Designing a minibinder against an actinomycete ester cyclase

A protein surface that mixes greasy side chains, acidic groups and exposed backbone poses a chemical problem: how can a binder bury the nonpolar parts without stripping water from polar groups that then find no partner? Here a 68-residue minibinder meets such a surface on an ester cyclase from Actinomycetes. All structures and outcomes come from computation, and real binding may differ.

Target sequence: MADEIKRRVLDVGLDGVIVNLPTRGYTTGLVTRVGEVLGPLAAVGEEESMGGLPQDYRSLYLAYLKCCNEHDFDGMAAFYTPTIKVNDAAMDPAAVAAQFAPIVSAFPDWHWDMRHLVVDDEYISVHFTVTGTHRGVFQGVEPTGRRVSISEFTLYRVEEGKFAEVWDLAEMGAVLQQISRD

Starting binder: PFIFKFDHTSPEEDARSKAEMVKFLKRRLERNPDGDRSAMYEKIERGLANSGDPVVLRIFRDAAEELR

Folding the sequences together gives this model.
Amino acid sequence: MADEIKRRVLDVGLDGVIVNLPTRGYTTGLVTRVGEVLGPLAAVGEEESMGGLPQDYRSLYLAYLKCCNEHDFDGMAAFYTPTIKVNDAAMDPAAVAAQFAPIVSAFPDWHWDMRHLVVDDEYISVHFTVTGTHRGVFQGVEPTGRRVSISEFTLYRVEEGKFAEVWDLAEMGAVLQQISRD
Amino acid sequence: PFIFKFDHTSPEEDARSKAEMVKFLKRRLERNPDGDRSAMYEKIERGLANSGDPVVLRIFRDAAEELR
Repeated sequence: MADEIKRRVLDVGLDGVIVNLPTRGYTTGLVTRVGEVLGPLAAVGEEESMGGLPQDYRSLYLAYLKCCNEHDFDGMAAFYTPTIKVNDAAMDPAAVAAQFAPIVSAFPDWHWDMRHLVVDDEYISVHFTVTGTHRGVFQGVEPTGRRVSISEFTLYRVEEGKFAEVWDLAEMGAVLQQISRD
Repeated sequence: PFIFKFDHTSPEEDARSKAEMVKFLKRRLERNPDGDRSAMYEKIERGLANSGDPVVLRIFRDAAEELR
């Protein structure tokens, strides 16, 4: 699961966004496509000339992320299609949202800080820094009061303004390492 | 944004997670006052049983029982 998600994201990113070293003609296809997307943004000077597609998905995601950071699980579930798949498994939207209860019980200030958002057709790719303070027992570890900071990457496929598929990879092993050090 | 797989939990962990689950279910009920509570619980339970974490399923059952 995690390796397949990494492979999908890396294949898209490496083929679509690789900045190659200076070779003879090295900047043609891949880097040129990235430059051409960003070039129109620079040429107009404002976001409104982008037709709104990136802003529409950005606005959608910011609304979803607000629910996430408020720990409003019911609000989060409203952003999912009825047949959402998470890491290739079909789940009820409210069941997906319920999966967050144990993490926020241990880290009541669990917070997703969106670092990067990339949109390509119906896909949204997001890179987070995620933080929290260890205030409850988590995986057998008594509260330490330590702050944790980890990376998380999530790929979403959007259907008509809702998330139909989600692939997620979070550094939860790093959380355990950070709270287990004395 | 994430799905975490739990190995095991203590009774204290379960109690704290149940409190969060109760808050979630209460908010869902408040937002859907005309909804069928039993049908809602059944859909969530089935989703967790089929594809969710067994720890979360146990916590959900305890929370739903408290709110029945």

The binder has an N-terminal loop followed by three helices. Replacements always belong to the binder, and each mutant is made from, and compared with, the running best, initially the starting design.

1. Problem: What does I3M+E20D do in the N-terminal loop and helix 1? Solution: Predicted binding is much weaker. I3 lay against target V86 and Q99, and E20 against target A101, V104 and S105. The mutant has no reliable placement, so whether flexible methionine or shorter aspartate spoils the fit is unknown.

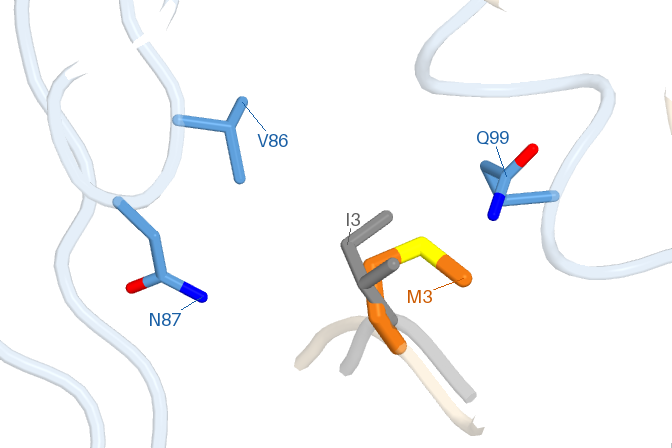
I3M beside target V86, N87 and Q99, with the old side chain gray, the new one orange and target residues blue. The close-ups each come from a single predicted structure, whose polar contacts are dashed; the discussion ignores those that don't recur across predictions.

2. Problem: How does F2H+F4Y+R27D fare? Solution: The calculation strongly disfavors it. In the loop, H2 gives up most of the nonpolar contacts of F2, while Y4 shifts from target F138 and Q139 to hydrogen-bond with W110, W112 and E152. On helix 1, D27 loses the salt bridge to target D72 and may repel it. The new hydrogen bonds apparently cannot compensate.

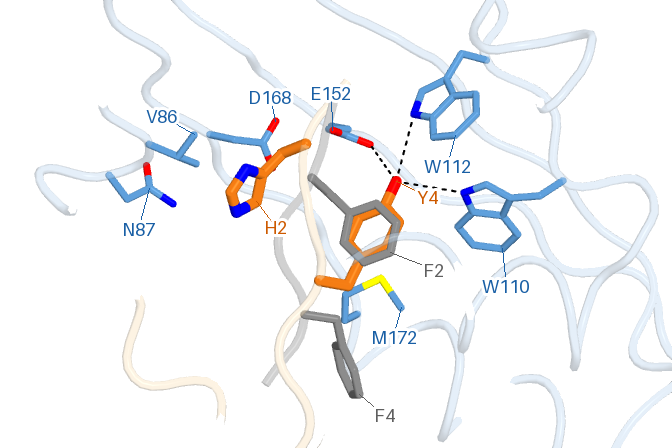
F2H+F4Y near target W110, W112, E152 and D168.

3. Problem: What follows from E13M+S17N+K43I in helices 1 and 2? Solution: Predicted affinity is far lower, and the pose is uncertain. E13 hydrogen-bonded to the backbone of target Q139 and G140, S17 to target S105, and K43 paired with target D92. Methionine and isoleucine cannot supply such polar links, a plausible cause.

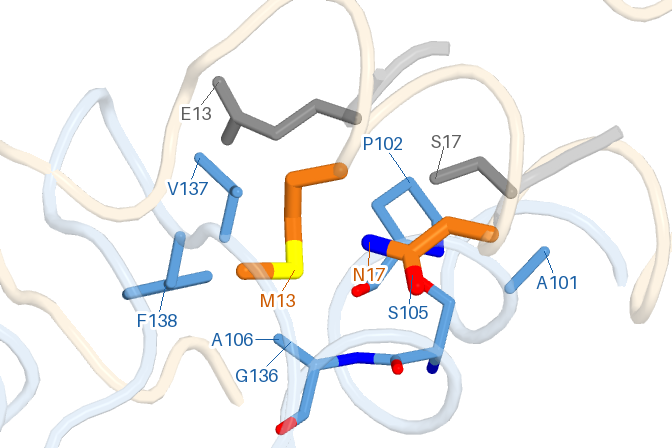
E13M+S17N overlaid on the earlier pose, near target P102, S105, V137 and F138.

4. Problem: What does F2S+K5R do to the loop? Solution: It is predicted to be harmless, though no gain, and is not kept. S2 retains the backbone hydrogen bond to target E152 but loses the ring's contacts, including target F100, W112 and M172. R5 only grazes target Q139, where K5 had no steady partner. The buried ring appears dispensable.

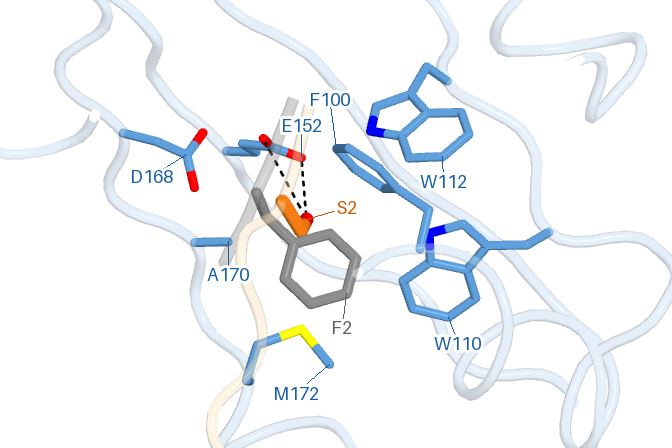
F2S near target F100, W112, E152 and M172.

5. Problem: How does F2R+T9Y+I44W compare? Solution: The modelled interaction gets much weaker, with no dependable pose. All three replacements add bulk or length: F2 sat by target F100 and W112, loop residue T9 brushed target Q139, and I44 on helix 2 rested on target A94 and A95. Crowding is possible but unproven.

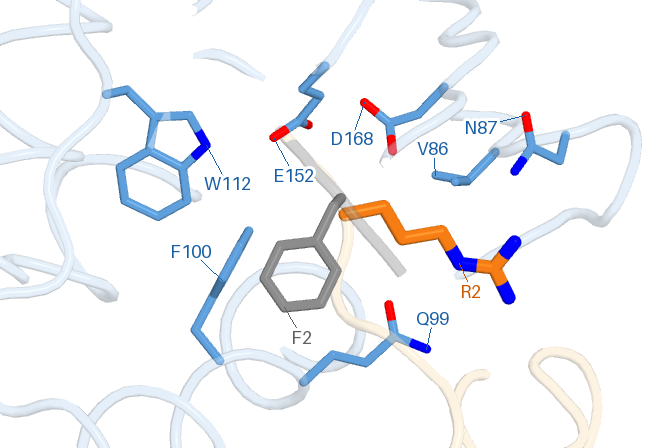
F2R near target F100, W112, E152 and D168.

6. Problem: What comes of H8K+R16Q in the loop and helix 1? Solution: Predicted binding is stronger, and this becomes the running best. R16 hydrogen-bonded to the backbone of target S105 and touched G136; Q16 lies against S105, G136 and V137 and bonds to the V137 backbone. K8 loses the backbone bond H8 made to target Q139. The compact amide may suit this spot, though neither replacement is tested alone.

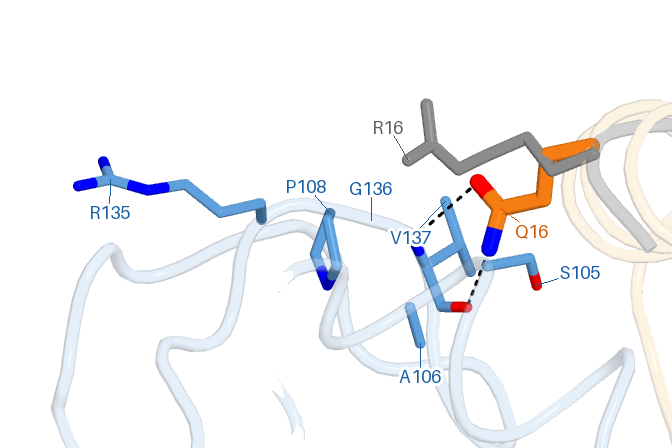
R16Q near target S105, G136 and V137.

7. Problem: What is the effect of the loop replacements I3L+F6L+G52D? Solution: They are predicted to be very harmful, leaving no trustworthy pose. I3 touched target V86 and Q99, F6 touched target P102 and F138, and G52 skimmed target M91 and Q99. Aspartate adds charge and restricts a flexible backbone, but the contacts identify no culprit.

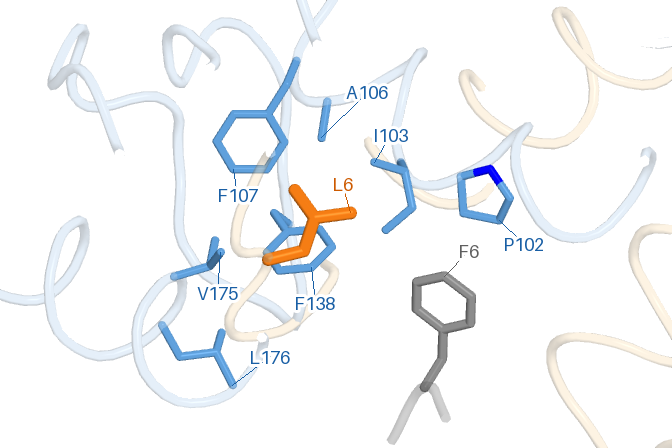
F6L overlaid on the earlier pose, near target P102, I103 and F138.

8. Problem: How does R28I+R31Y+L48N fare in helices 1 and 2? Solution: Predicted affinity falls steeply, and no clear pose emerges. R28 formed a salt bridge with target D74, R31 with both D72 and D74, and L48 covered target A95. The mutant probably sacrifices both charge pairing and nonpolar burial.

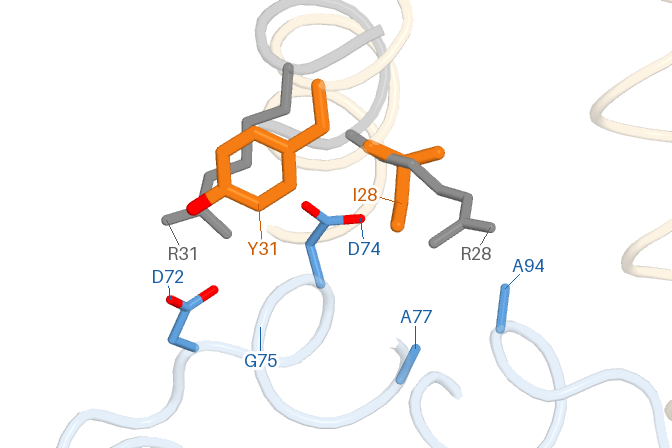
R28I+R31Y overlaid on the earlier pose, near target D72, D74 and A94.

9. Problem: What does F2G+I3P+S10T do to the loop? Solution: The calculation favors it, making it the running best. G2 trades the ring's packing for backbone hydrogen bonds to target E152 and D168. P3 keeps the contacts with target V86 and Q99 and adds F100, while T10, like S10, only brushes the target near V137. Glycine may permit a bend that proline then steadies, though the credit cannot be divided.

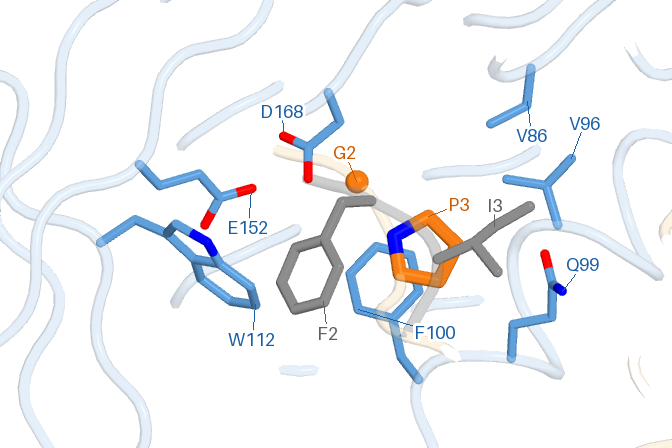
F2G+I3P near target V86, F100, E152 and D168.

10. Problem: What follows from P1N+E13Q+I59L? Solution: Predicted binding is far weaker. P1 nestled among target Y64, C68, W112 and F128; N1 leaves this pocket, and G2 loses both backbone bonds. Q13 preserves the contacts of E13, and position 59 on helix 3 still just skims target P102. The dislodged N-terminus is the likeliest explanation.

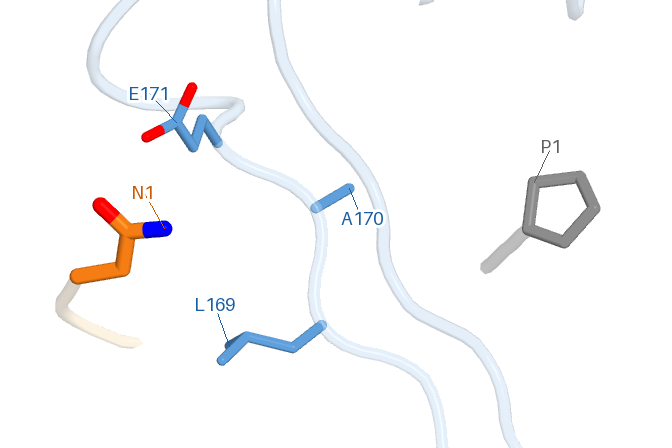
P1N near target L169, A170 and E171, with the old binder laid onto the new pose.

11. Problem: How does F6W+E13I+R31Q compare? Solution: It is heavily disfavored by the calculation and cannot be placed reliably. Tryptophan enlarges the loop side chain lying on target F138 and Q139. On helix 1, isoleucine cannot hydrogen-bond to the Q139 and G140 backbone, and glutamine cannot form salt bridges with target D72 and D74. Any of these could matter.

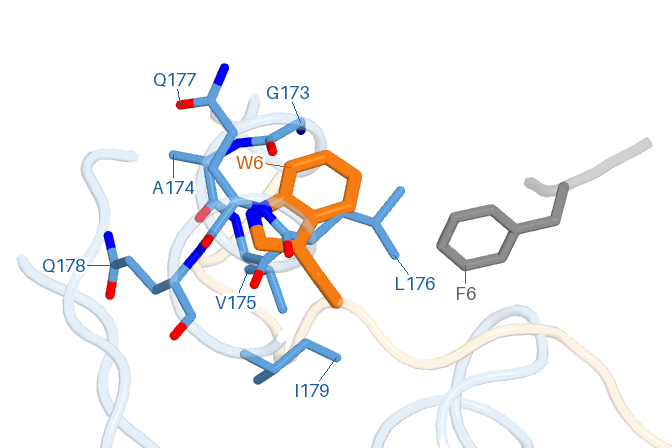
F6W overlaid on the earlier pose, near target residues G173 to I179.

12. Problem: What comes of R27M+R31D+L48Y in helices 1 and 2? Solution: The modelled interaction gets far weaker. R27 made only slight contact, and M27 makes no steady one. Y48 touches target A95 and Q99 as leucine did. D31 abandons the salt bridges to target D72 and D74, so charge reversal is the leading suspect.

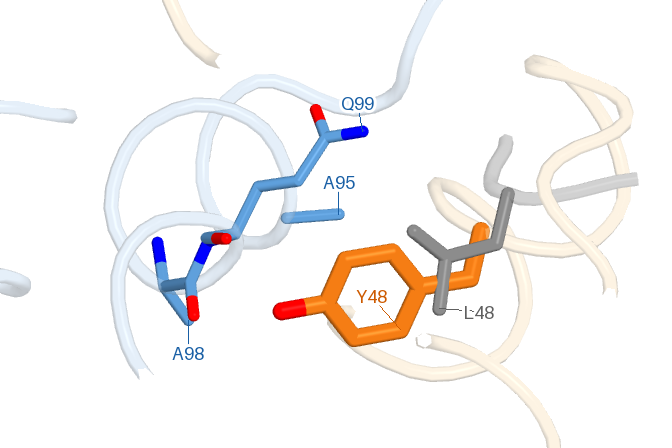
L48Y near target A95, A98 and Q99.

13. Problem: What does E12D+R28N+I59L do in helices 1 and 3? Solution: Predicted affinity is much lower. D12 loses contact with target V137 while staying near the like-charged E142. N28 reduces the salt bridge with target D74 to a hydrogen bond and no longer reaches A94. Position 59 remains marginal. Lost reach and charge pairing may explain the drop.

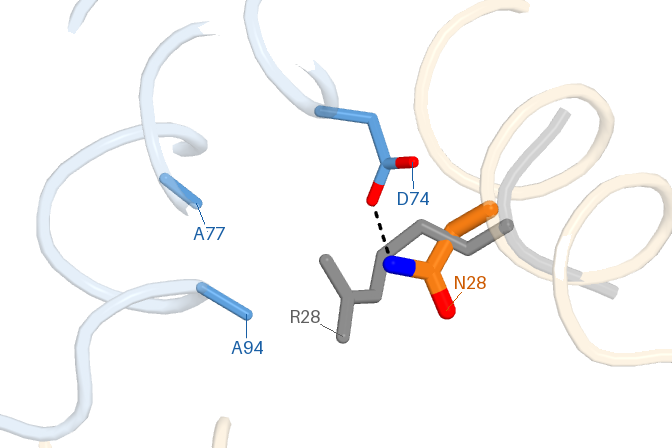
R28N near target D74, A77 and A94.

14. Problem: How does F6L+E12K+S51A fare? Solution: It is predicted to be helpful and becomes the running best. On helix 1, K12 keeps contact with target V137 and turns the like-charge encounter with E142 into a salt bridge, plausibly the main benefit. Loop residue L6 adds target P102 to F138 and Q139. On helix 2, A51 stays on target M91 but loses a hydrogen bond to Q99. F6L, also present in mutant 7, is evidently acceptable in this company.

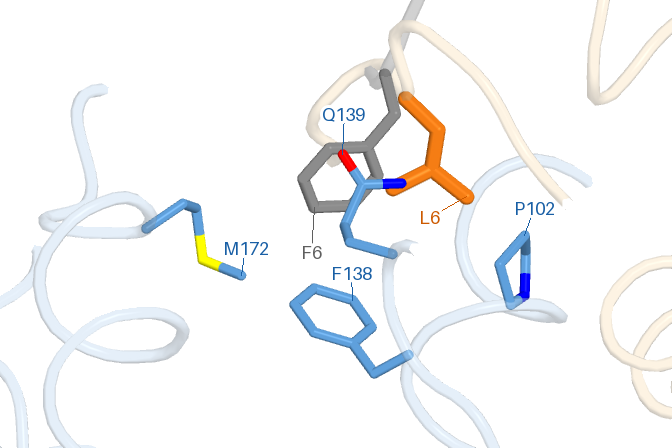
F6L near target P102, F138, Q139 and M172.

15. Problem: What follows from P1I+K5E+Q16H? Solution: Predicted binding is much weaker. I1 stays in the pocket, but its backbone bonds to target T154 and Y156 instead of Y64, and P3 slips off target V96 and F100. E5 has no steady partner, where K5 grazed target Q99. H16 retains only a backbone bond to target S105, losing G136 and V137. Either the shifted loop or the looser helix could be responsible.

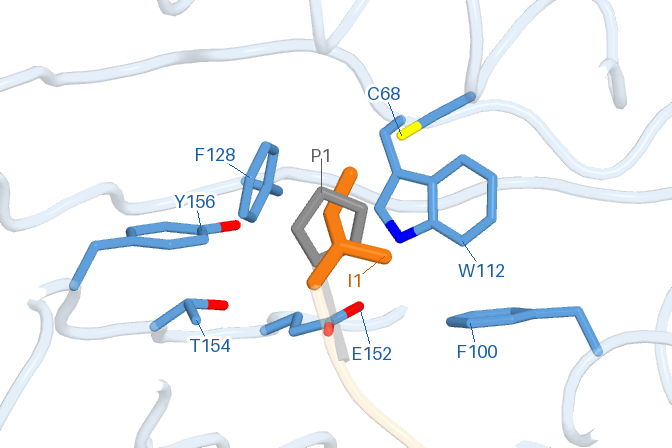
P1I near target C68, W112, T154 and Y156.

16. Problem: What does K12F+Q16K+E20Y do to helix 1? Solution: The calculation strongly disfavors it. F12 still touches target V137 but cannot pair with E142, and K16 loses the hydrogen bonds to target S105 and V137. Y20 gains target F73 and loses S105, while binder F24 comes off F73. Added aromatic surface seems a poor substitute for these polar links.

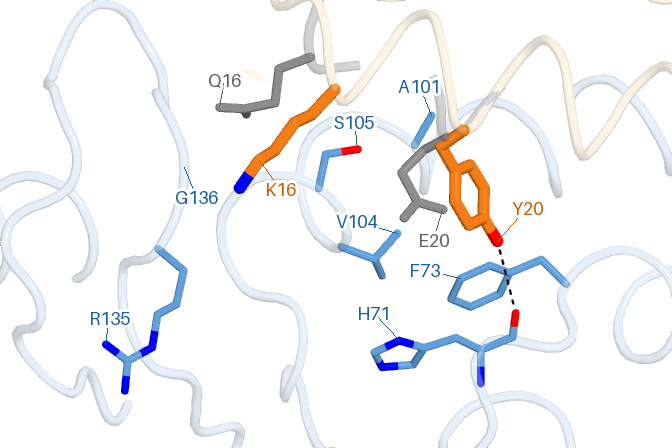
Q16K+E20Y near target F73, A101, V104 and S105.

17. Problem: How does P1G+E13D+L48M compare? Solution: Predicted affinity is far lower. G1 has no side chain to fill the pocket at target Y64 and W112, and G2 and P3 lose contacts too. D13 keeps its hydrogen bonds but loses target F138; M48 keeps target A95 but loses Q99. Reduced packing, especially at the N-terminus, is a likely cause.

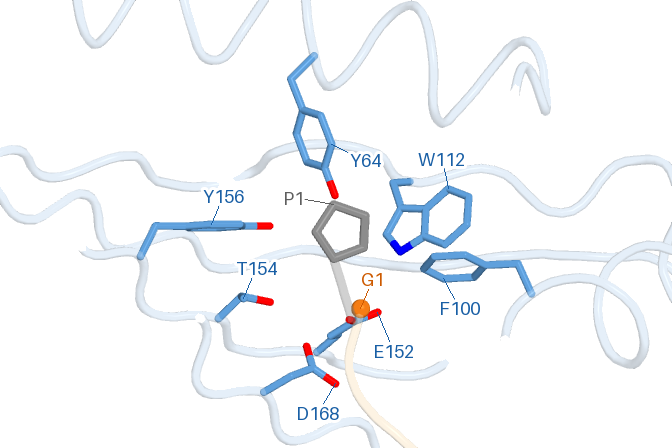
P1G near target Y64, F100, W112 and D168.

18. Problem: What comes of E13T+Q16N+V56K in helices 1 and 3? Solution: It is predicted to be very harmful. Short T13 loses all steady contact with target V137 to G140, and neighboring K12 loses its salt bridge. N16 keeps both hydrogen bonds of Q16. K56 bonds to target Q99 but leaves A98 and P102, which valine covered. The losses at 13 and 56 probably dominate.

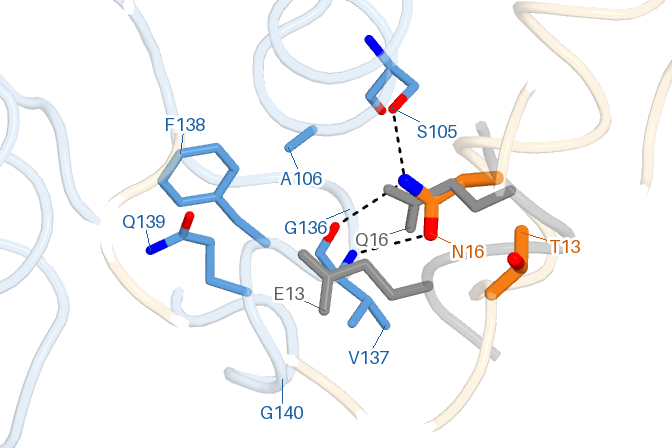
E13T+Q16N near target S105, V137, Q139 and G140.

The best design overall is mutant 14, carrying F2G+I3P+F6L+H8K+S10T+E12K+R16Q+S51A. Its predicted binding is far stronger than that of the start, and its modelled interface is confident.

Final binder: PGPFKLDKTTPKEDAQSKAEMVKFLKRRLERNPDGDRSAMYEKIERGLANAGDPVVLRIFRDAAEELR

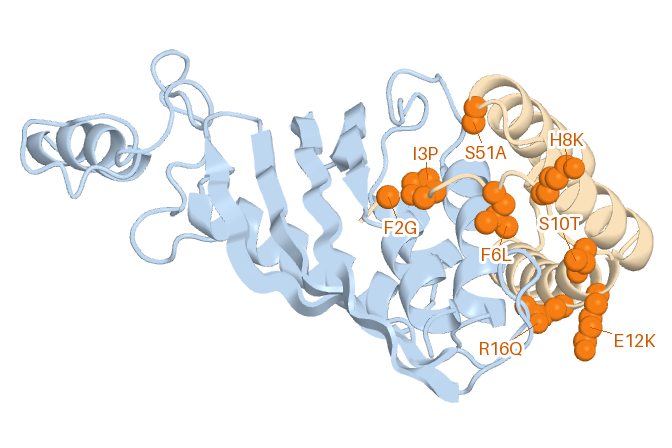
The final complex, with the target pale blue, the binder pale orange and side chains that differ from the start as orange spheres.

What does this target want? Because replacements came in groups, each preference is an inference. The predictions favor a closely fitted N-terminal loop: P1 in the pocket of target Y64, C68, W112 and F128, G2 offering its backbone to target E152 and D168, and nonpolar P3, F4 and L6 covering the surface around target F100 and F138. Position 2 needs no large side chain.

Along helix 1, they favor a positive charge at 12 facing target E142, glutamate at 13 reaching the Q139 and G140 backbone, and glutamine at 16 and serine at 17 bonding to target S105. Arginines at 27, 28 and 31 complement target D72 and D74. Nonpolar M21, F24, I44, L48 and V56 cover the target's alanine-rich helix from A94 to P102.

The predictions argue against replacing P1, shortening position 13 or making it nonpolar, placing acids opposite the target's acidic groups, and trading well-placed polar links for bulk.